Q: The target is a four helix bundle protein from Bacillaceae: MNFTKKGDDGTMANFRNEQAYILAIEVVQDIYRIIGIVPENERSLVDQGVRAINSVILNIAEGFGQIYRGKRVNNLNDALASAMEVMAFLDILLQIGYLNQEEYRSINYKLYRISKRLRDLNNQEIERLVNGEKYTALIGKK

The starting minibinder is: MSPRAEARELLRRARRRIDRAGEDGNTAAVMKGMNAKRQIAEVFAEEDDEDKAYEKVIKLLKKALS

Structure prediction before any mutation:
């Protein structure tokens, strides 16, 4: 499927096309499906999981918008840390019975893929930064 | 070897270690690597002197590899 619409700028990095972002959106859907069965008195656990997956998504998007490469590296780091938080959240849900083994495996595999992709992106960005490329492609001339 | 070249070499070694830790599910080692990367980014954001920046980055990478 090719997007040729000029206004959408297919030549820019669009975070919506980033695989880690796409997978994180799928995990949001998975988590909201599970939330419907968690008792109100365990709401703080649910809130932590929701904040963690949202943080993955928002940090990816923010990283794509960074002009300074060092800030992009930090956004990708934060996204990766939050993905690990989501993994821990899933471990807890499995242990206390709100997630069966099949659901756990399916969602956890998506998080493994998210984490690997975020590490790859972060590695690319830190290497460029150490090579002297302080600014991303979003900056014009400096 | 120039400071930039030394930093690049150390970064390549650190990257291989962190990637292996990630494939092994070693969350603690991955987190340690992420902290080092954050510190490196902060050096380049705060240090205007390029030579001093690379000296600090080299020190951070050696610590992460120790």
């Amino acid at each position: 499927m090719n997007f040729t619409k000029k206004g959408d700028d297919g030549t820019m990095a669009n975070f919506r096309n980033e695989q880690a972002y796409i997978l994180a959106i799928e995990v949001v859907q998975d988590i909201y499906r599970i939330i419907g069965i968690v008792p109100e008195n365990e709401r703080s656990l649910v809130d932590q999981g929701v904040r963690a997956i949202n943080s993955v998504i928002l940090n990816i998007a923010e990283g794509f918008g960074q002009i300074y490469r060092g800030k992009r590296v930090n956004n990708l780091n934060d996204a990766l840390a939050s993905a690990m938080e989501v993994m821990a959240f899933l471990d807890i849900l499995l242990q206390i019975g709100y997630l069966n083994q099949e659901e756990y495996r399916s969602i956890n595999y998506k998080l493994y893929r998210i984490s690997k992709r975020l590490r790859d992106l972060n590695n690319q960005e830190i290497e460029r930064l150490v090579n002297g490329e302080k600014y991303t492609a979003l900056i014009g001339k400096k | 070897m120039s400071p930039r070249a030394e930093a690049r070499e150390l970064l390549r070694r650190a990257r291989r270690r962190i990637d292996r830790a990630g494939e092994d599910g070693n969350t603690a080692a991955v987190m340690k690597g992420m902290n080092a990367k954050r510190q490196i980014a902060e050096v380049f954001a705060e240090e205007d002197d390029e030579d001093k920046a690379y000296e600090k980055v080299i020190k951070l990478l050696k610590k992460a590899l120790s």

A: All structures and binding effects here are computed predictions, not measurements.

Q: Binder Glu23 hydrogen-bonds to target Tyr112 and salt-bridges Arg119; binder Phe44 rests against target Leu129, Val130 and Lys134. How does glutamate 23 to methionine with phenylalanine 44 to tyrosine stack up against the start?

A: Far behind in predicted binding, with no reliable pose. Losing the salt bridge or burying a hydroxyl could be responsible. The start remains the parent, the best design so far.

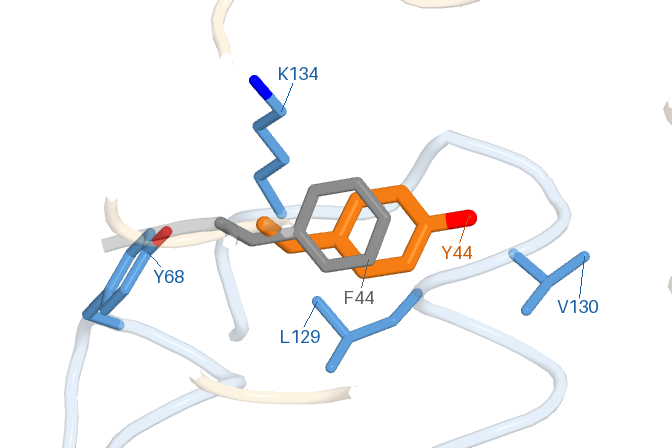
Phenylalanine 44 (gray) to tyrosine (orange), with target Tyr68, Leu129, Val130 and Lys134 (blue). In every panel, a dashed line is a polar contact in that particular model; the description keeps to bonds found in a majority of the models.

Q: Binder Leu11 touches target Ile126, Glu127 and Val130. Does leucine 11 to lysine, with glutamate 23 to tryptophan, weaken or strengthen binding?

A: It greatly weakens predicted binding. No convincing complex forms, and neither mutation can be blamed alone.

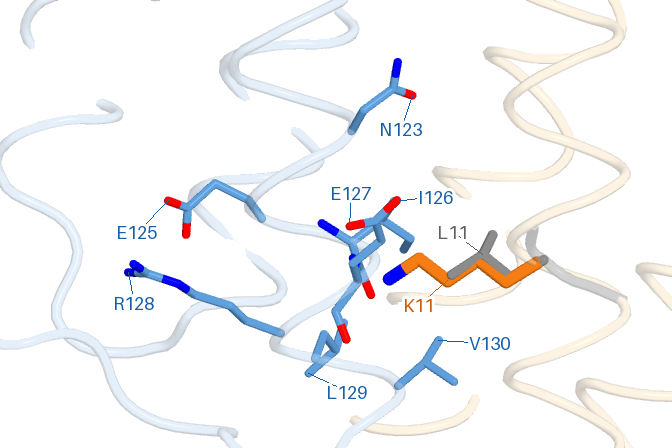
Leucine 11 to lysine, overlaid on the parent's pose, near target Ile126, Glu127 and Val130.

Q: Binder Met34 contacts target Asn77, Leu80 and Ala81; binder Tyr54 hydrogen-bonds to target Val130's backbone. What would you anticipate from methionine 34 to tryptophan with tyrosine 54 to leucine?

A: A steep predicted decline, leaving the pose uncertain. Tryptophan may be too bulky, and leucine lacks tyrosine's hydrogen-bonding hydroxyl.

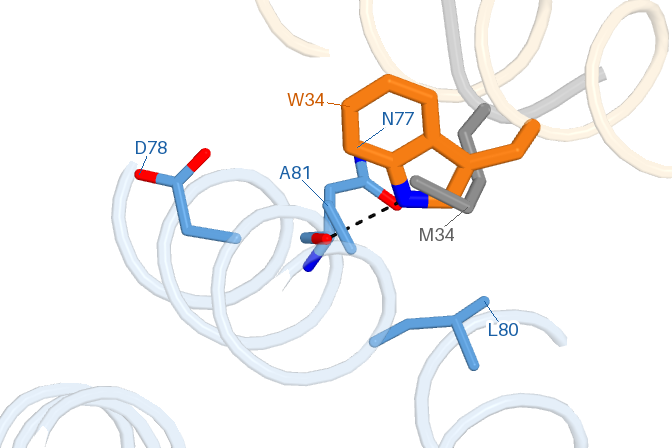
Methionine 34 to tryptophan, near target Asn77, Asp78, Leu80 and Ala81.

Q: Binder Thr27 grazes target Met84; binder Ala41 sits against target Gly70 and Val73. Characterise the effect of threonine 27 to valine with alanine 41 to glycine.

A: Very unfavourable in the prediction, with no dependable pose. Glycine may loosen the second helix and leave a gap, though its effect isn't isolated.

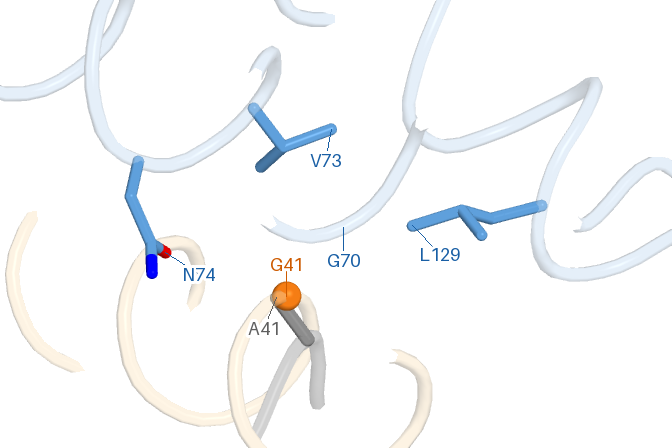
Alanine 41 to glycine, near target Gly70 and Val73.

Q: In the binder's first helix, Asp19 hydrogen-bonds to target Asn123. Does aspartate 19 to asparagine favour or disfavour binding?

A: It disfavours predicted binding. Asparagine only brushes target Arg119 and Asn123, suggesting that the negative charge helps near that arginine.

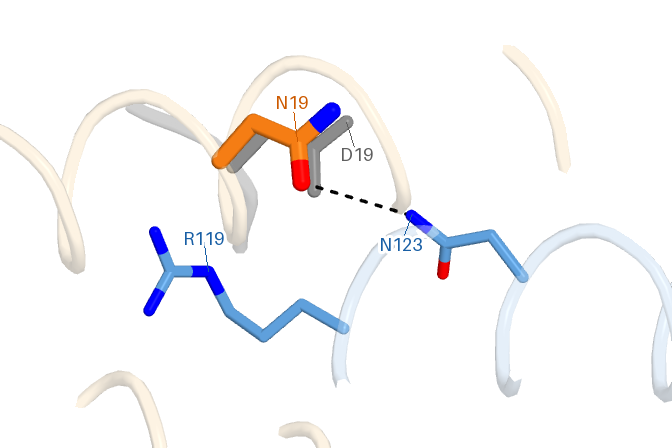
Aspartate 19 to asparagine, near target Arg119 and Asn123.

Q: Returning to those contacts at target Asn123 and around Leu129, how does aspartate 19 to leucine with phenylalanine 44 to tyrosine compare with the parent?

A: Far behind, as modelled, with no trustworthy pose. Leucine cannot replace aspartate's hydrogen bond. Both variants carrying Tyr44 fare badly, but neither tests it alone.

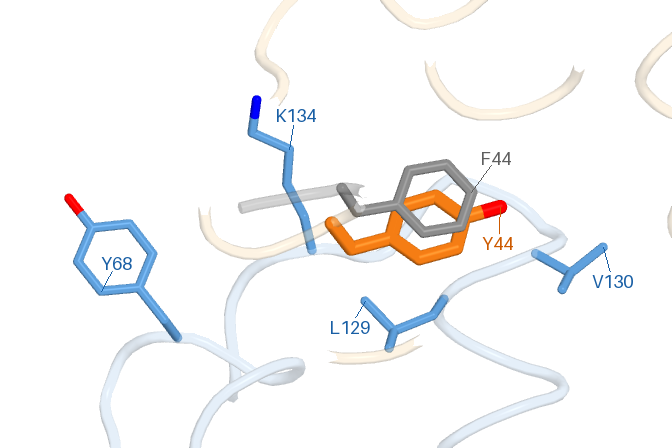
Phenylalanine 44 to tyrosine, near target Leu129, Val130 and Lys134.

Q: Binder Arg8, in the first helix, leans on target Asn131. Does arginine 8 to glutamine weaken or strengthen binding?

A: It strengthens predicted binding, and this variant becomes the parent. Glutamine hydrogen-bonds to target Asn131, probably because its shorter, neutral side chain lines up better with that amide.

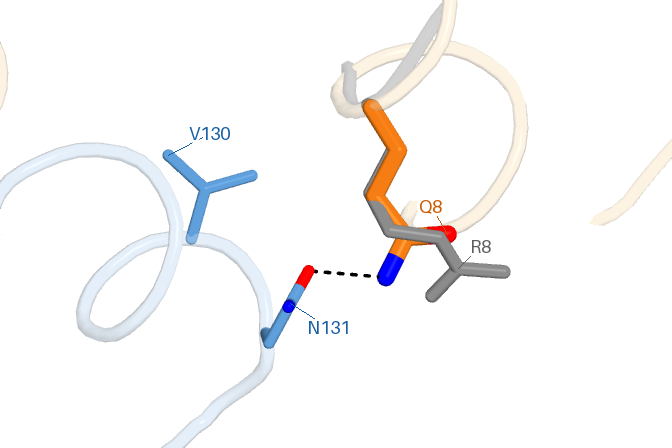
Arginine 8 to glutamine, near target Val130 and Asn131.

Q: Binder Glu23 now only skims target Lys116 and Arg119, while binder Phe44 keeps its contacts. What would you expect from glutamate 23 to aspartate with phenylalanine 44 to leucine?

A: Essentially no predicted change, so the parent stays. Aspartate salt-bridges target Arg119; leucine touches target Leu129 and Val130, its backbone hydrogen-bonding to Lys134. Preserving acidic and hydrophobic character may explain the tolerance.

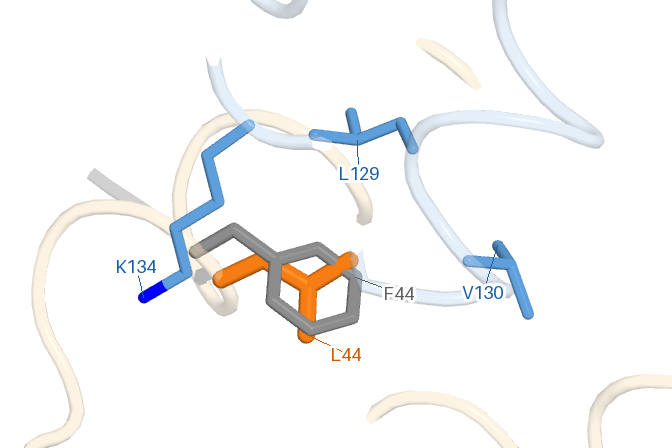
Phenylalanine 44 to leucine, near target Leu129, Val130 and Lys134.

Q: Binder Ile18 just reaches target Arg119. How would you characterise isoleucine 18 to arginine?

A: Unfavourable: predicted binding suffers greatly. The arginine finds no lasting target partner, although binder Ala41 gains contact with target Val73. Repulsion from target Arg119 is a plausible cause.

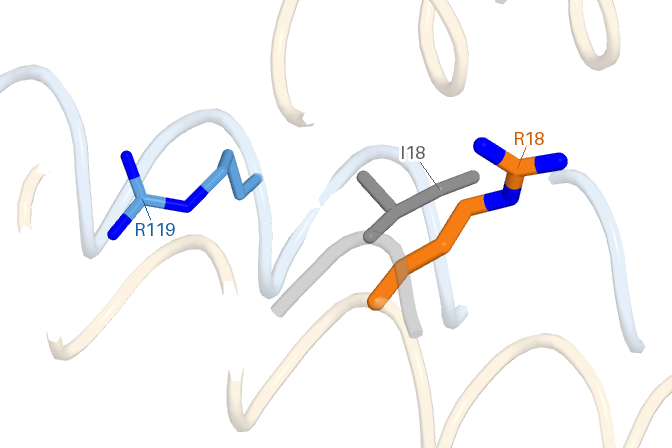
Isoleucine 18 to arginine, near target Arg119.

Q: In the binder's second helix, Lys37 hydrogen-bonds to target Asn122 and Asn123 and touches Ile126. Does lysine 37 to tyrosine, with phenylalanine 44 to leucine, favour or disfavour binding?

A: It favours predicted binding, and both mutations join the parent. Tyrosine lies against the same residues, hydrogen-bonding to target Asn123, while leucine repeats its earlier contacts. Binder Ile18 settles against target Arg119, and binder Met31 against target Leu80. The ring may offer broader packing, though the gain belongs to the pair.

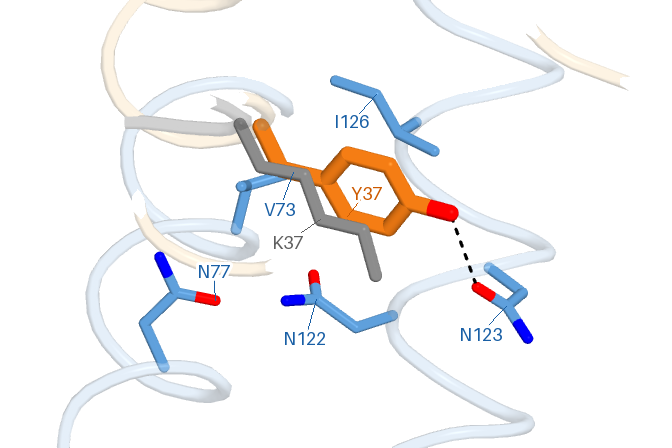
Lysine 37 to tyrosine, near target Asn122, Asn123 and Ile126.

Q: Binder Val30 touches target Met84. How does valine 30 to threonine stack up against this parent?

A: Roughly level in predicted binding, so it isn't kept. Threonine preserves the contact, probably because its shape resembles valine's.

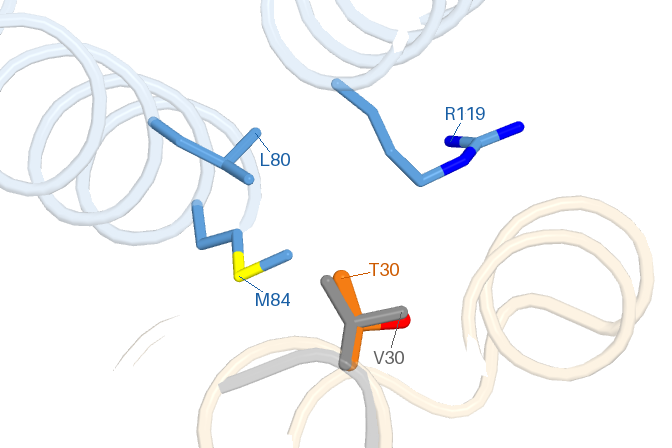
Valine 30 to threonine, near target Leu80, Met84 and Arg119.

Q: Binder Arg12 has no consistent target contact. Does arginine 12 to lysine, alongside valine 30 to threonine, weaken or strengthen binding?

A: Neither; predicted binding is steady. Lysine keeps the charge without engaging the target, and threonine again meets target Met84.

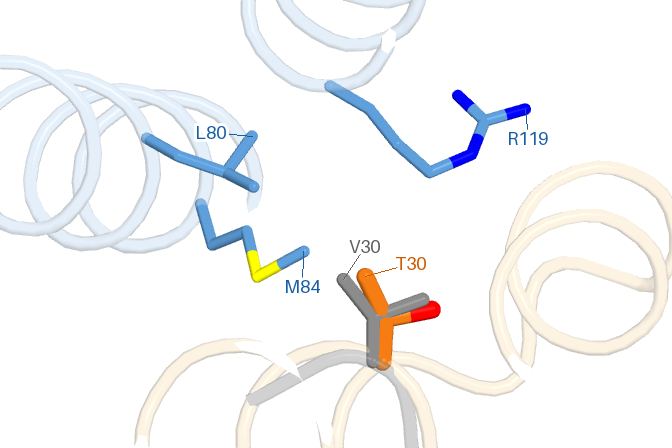
Valine 30 to threonine, with target Leu80, Met84 and Arg119.

Q: Binder Tyr37 covers target Asn122, Asn123 and Ile126. What would you anticipate from tyrosine 37 to alanine?

A: A large predicted decline. Alanine reaches only target Ile126. Binder Ile18 and Asp19 lose their packing and salt bridge with target Arg119, and binder Met31 leaves target Leu80. The larger side chain apparently steadies the surrounding interface.

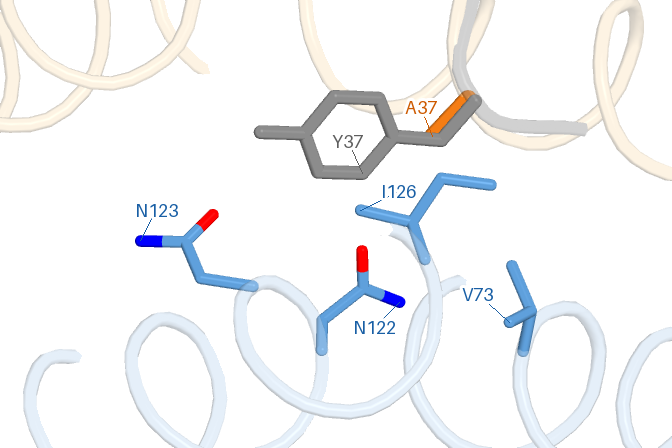
Tyrosine 37 to alanine, near target Asn122, Asn123 and Ile126.

Q: Binder Leu11 still meets target Ile126, Glu127 and Val130. Characterise leucine 11 to aspartate with valine 30 to threonine.

A: Neutral for predicted binding, but the pose shifts. Aspartate grazes target Asn123, and threonine target Tyr112. Binder Arg15 salt-bridges target Asp120 while pressing against the like-charged Arg119. Binder Arg4 and Ile18 lose contacts, and binder Asp19 moves away from target Asp120. These gains and losses may cancel.

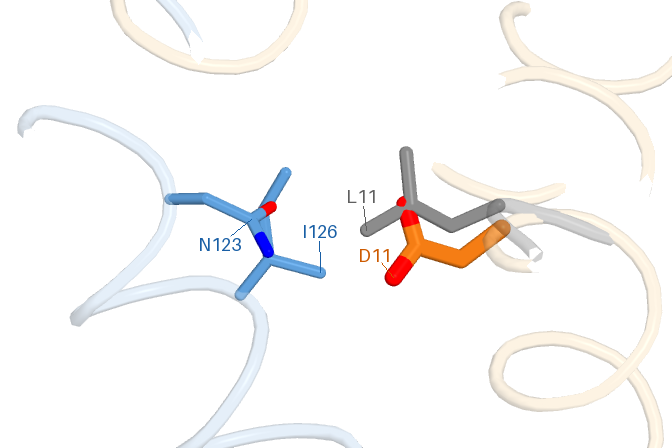
Leucine 11 to aspartate, with the parent overlaid on the new pose, near target Asn123 and Ile126.

Q: Binder Arg4 hydrogen-bonds to target Asn131's backbone. Does arginine 4 to glutamine favour or disfavour binding?

A: It is predicted to do neither. Glutamine bonds to the backbones of target Val130 and Asn131, so the positive charge seems dispensable.

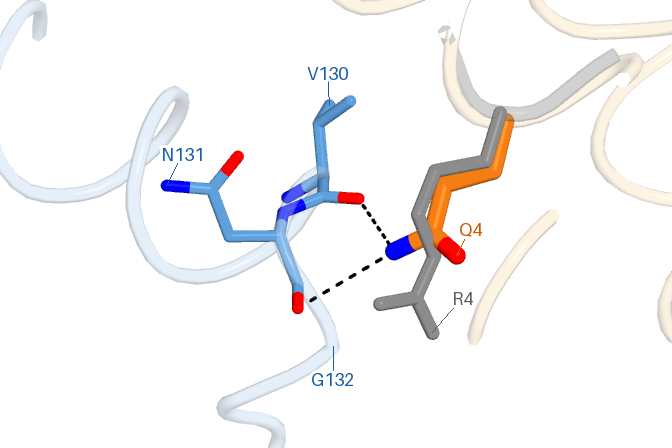
Arginine 4 to glutamine, near target Val130, Asn131 and Gly132.

Q: Binder Arg12 and Ala21 lack stable target contacts. How does arginine 12 to lysine with alanine 21 to aspartate compare with the parent?

A: Roughly level, as modelled. Neither new residue engages the target. Binder Glu23 regains target Tyr112 and Arg119 as binder Ile18 and Asp19 release that arginine, perhaps an even trade.

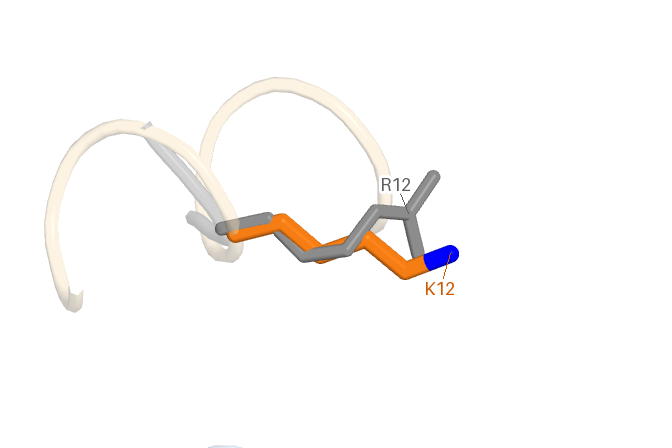
Arginine 12 to lysine, with no target residue close enough to show.

Q: Binder Leu11 lies against target Ile126, Glu127 and Val130; Leu60, in the binder's third helix, has no regular target partner. Does leucine 11 to valine with leucine 60 to isoleucine weaken or strengthen binding?

A: Neither; computed binding holds steady. Valine keeps target Glu127 and Val130 but loses Ile126, and isoleucine stays uninvolved. The lost contact appears expendable.

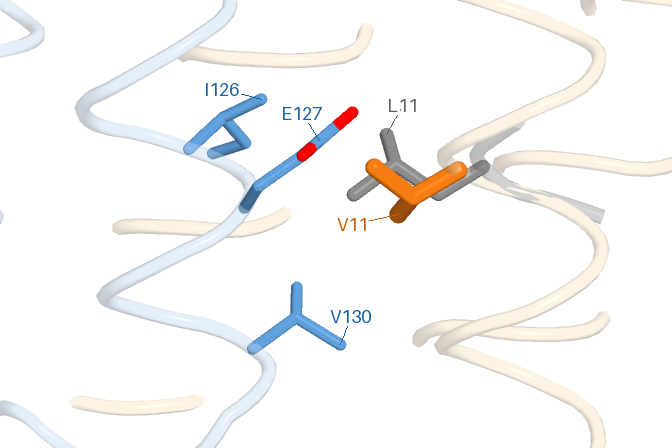
Leucine 11 to valine, near target Ile126, Glu127 and Val130.

Q: Which design is best overall?

A: The one carrying arginine 8 to glutamine, lysine 37 to tyrosine and phenylalanine 44 to leucine. It is predicted to bind far better than the start, with a confidently modelled interface: MSPRAEAQELLRRARRRIDRAGEDGNTAAVMKGMNAYRQIAEVLAEEDDEDKAYEKVIKLLKKALS

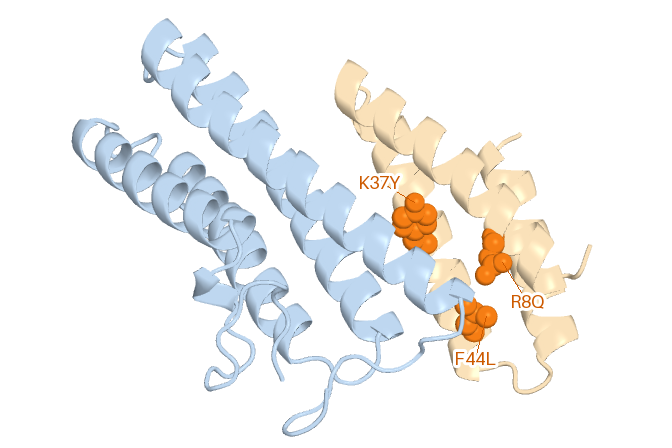
The final complex, target pale blue and binder pale orange, with side chains that differ from the start as orange spheres.

Q: What does this target want from a binder?

A: The predictions favour tyrosine at binder position 37, packing across target Asn122, Asn123 and Ile126, together with leucine at binder position 44 against target Leu129 and Val130. They also favour polar partners: binder Gln8 for target Asn131, and the acidic binder Asp19 for target Arg119 and Asn123.

Binder Met31 and Met34 supply hydrophobic packing around target Leu80, and binder Arg15 and Arg38 pair with target Glu127 and Asp78, though none is tested alone. Binder positions 4, 12, 21, 30 and 60 tolerate the mutations tried, and 11 accepts valine or, with a shifted pose, aspartate.

In the binder, the predictions argue against arginine at 18, asparagine at 19 and alanine at 37. Lys11, Leu19, Met23, Trp23, Val27, Trp34, Gly41, Tyr44 and Leu54 also warrant caution, though each appears only within a pair of mutations.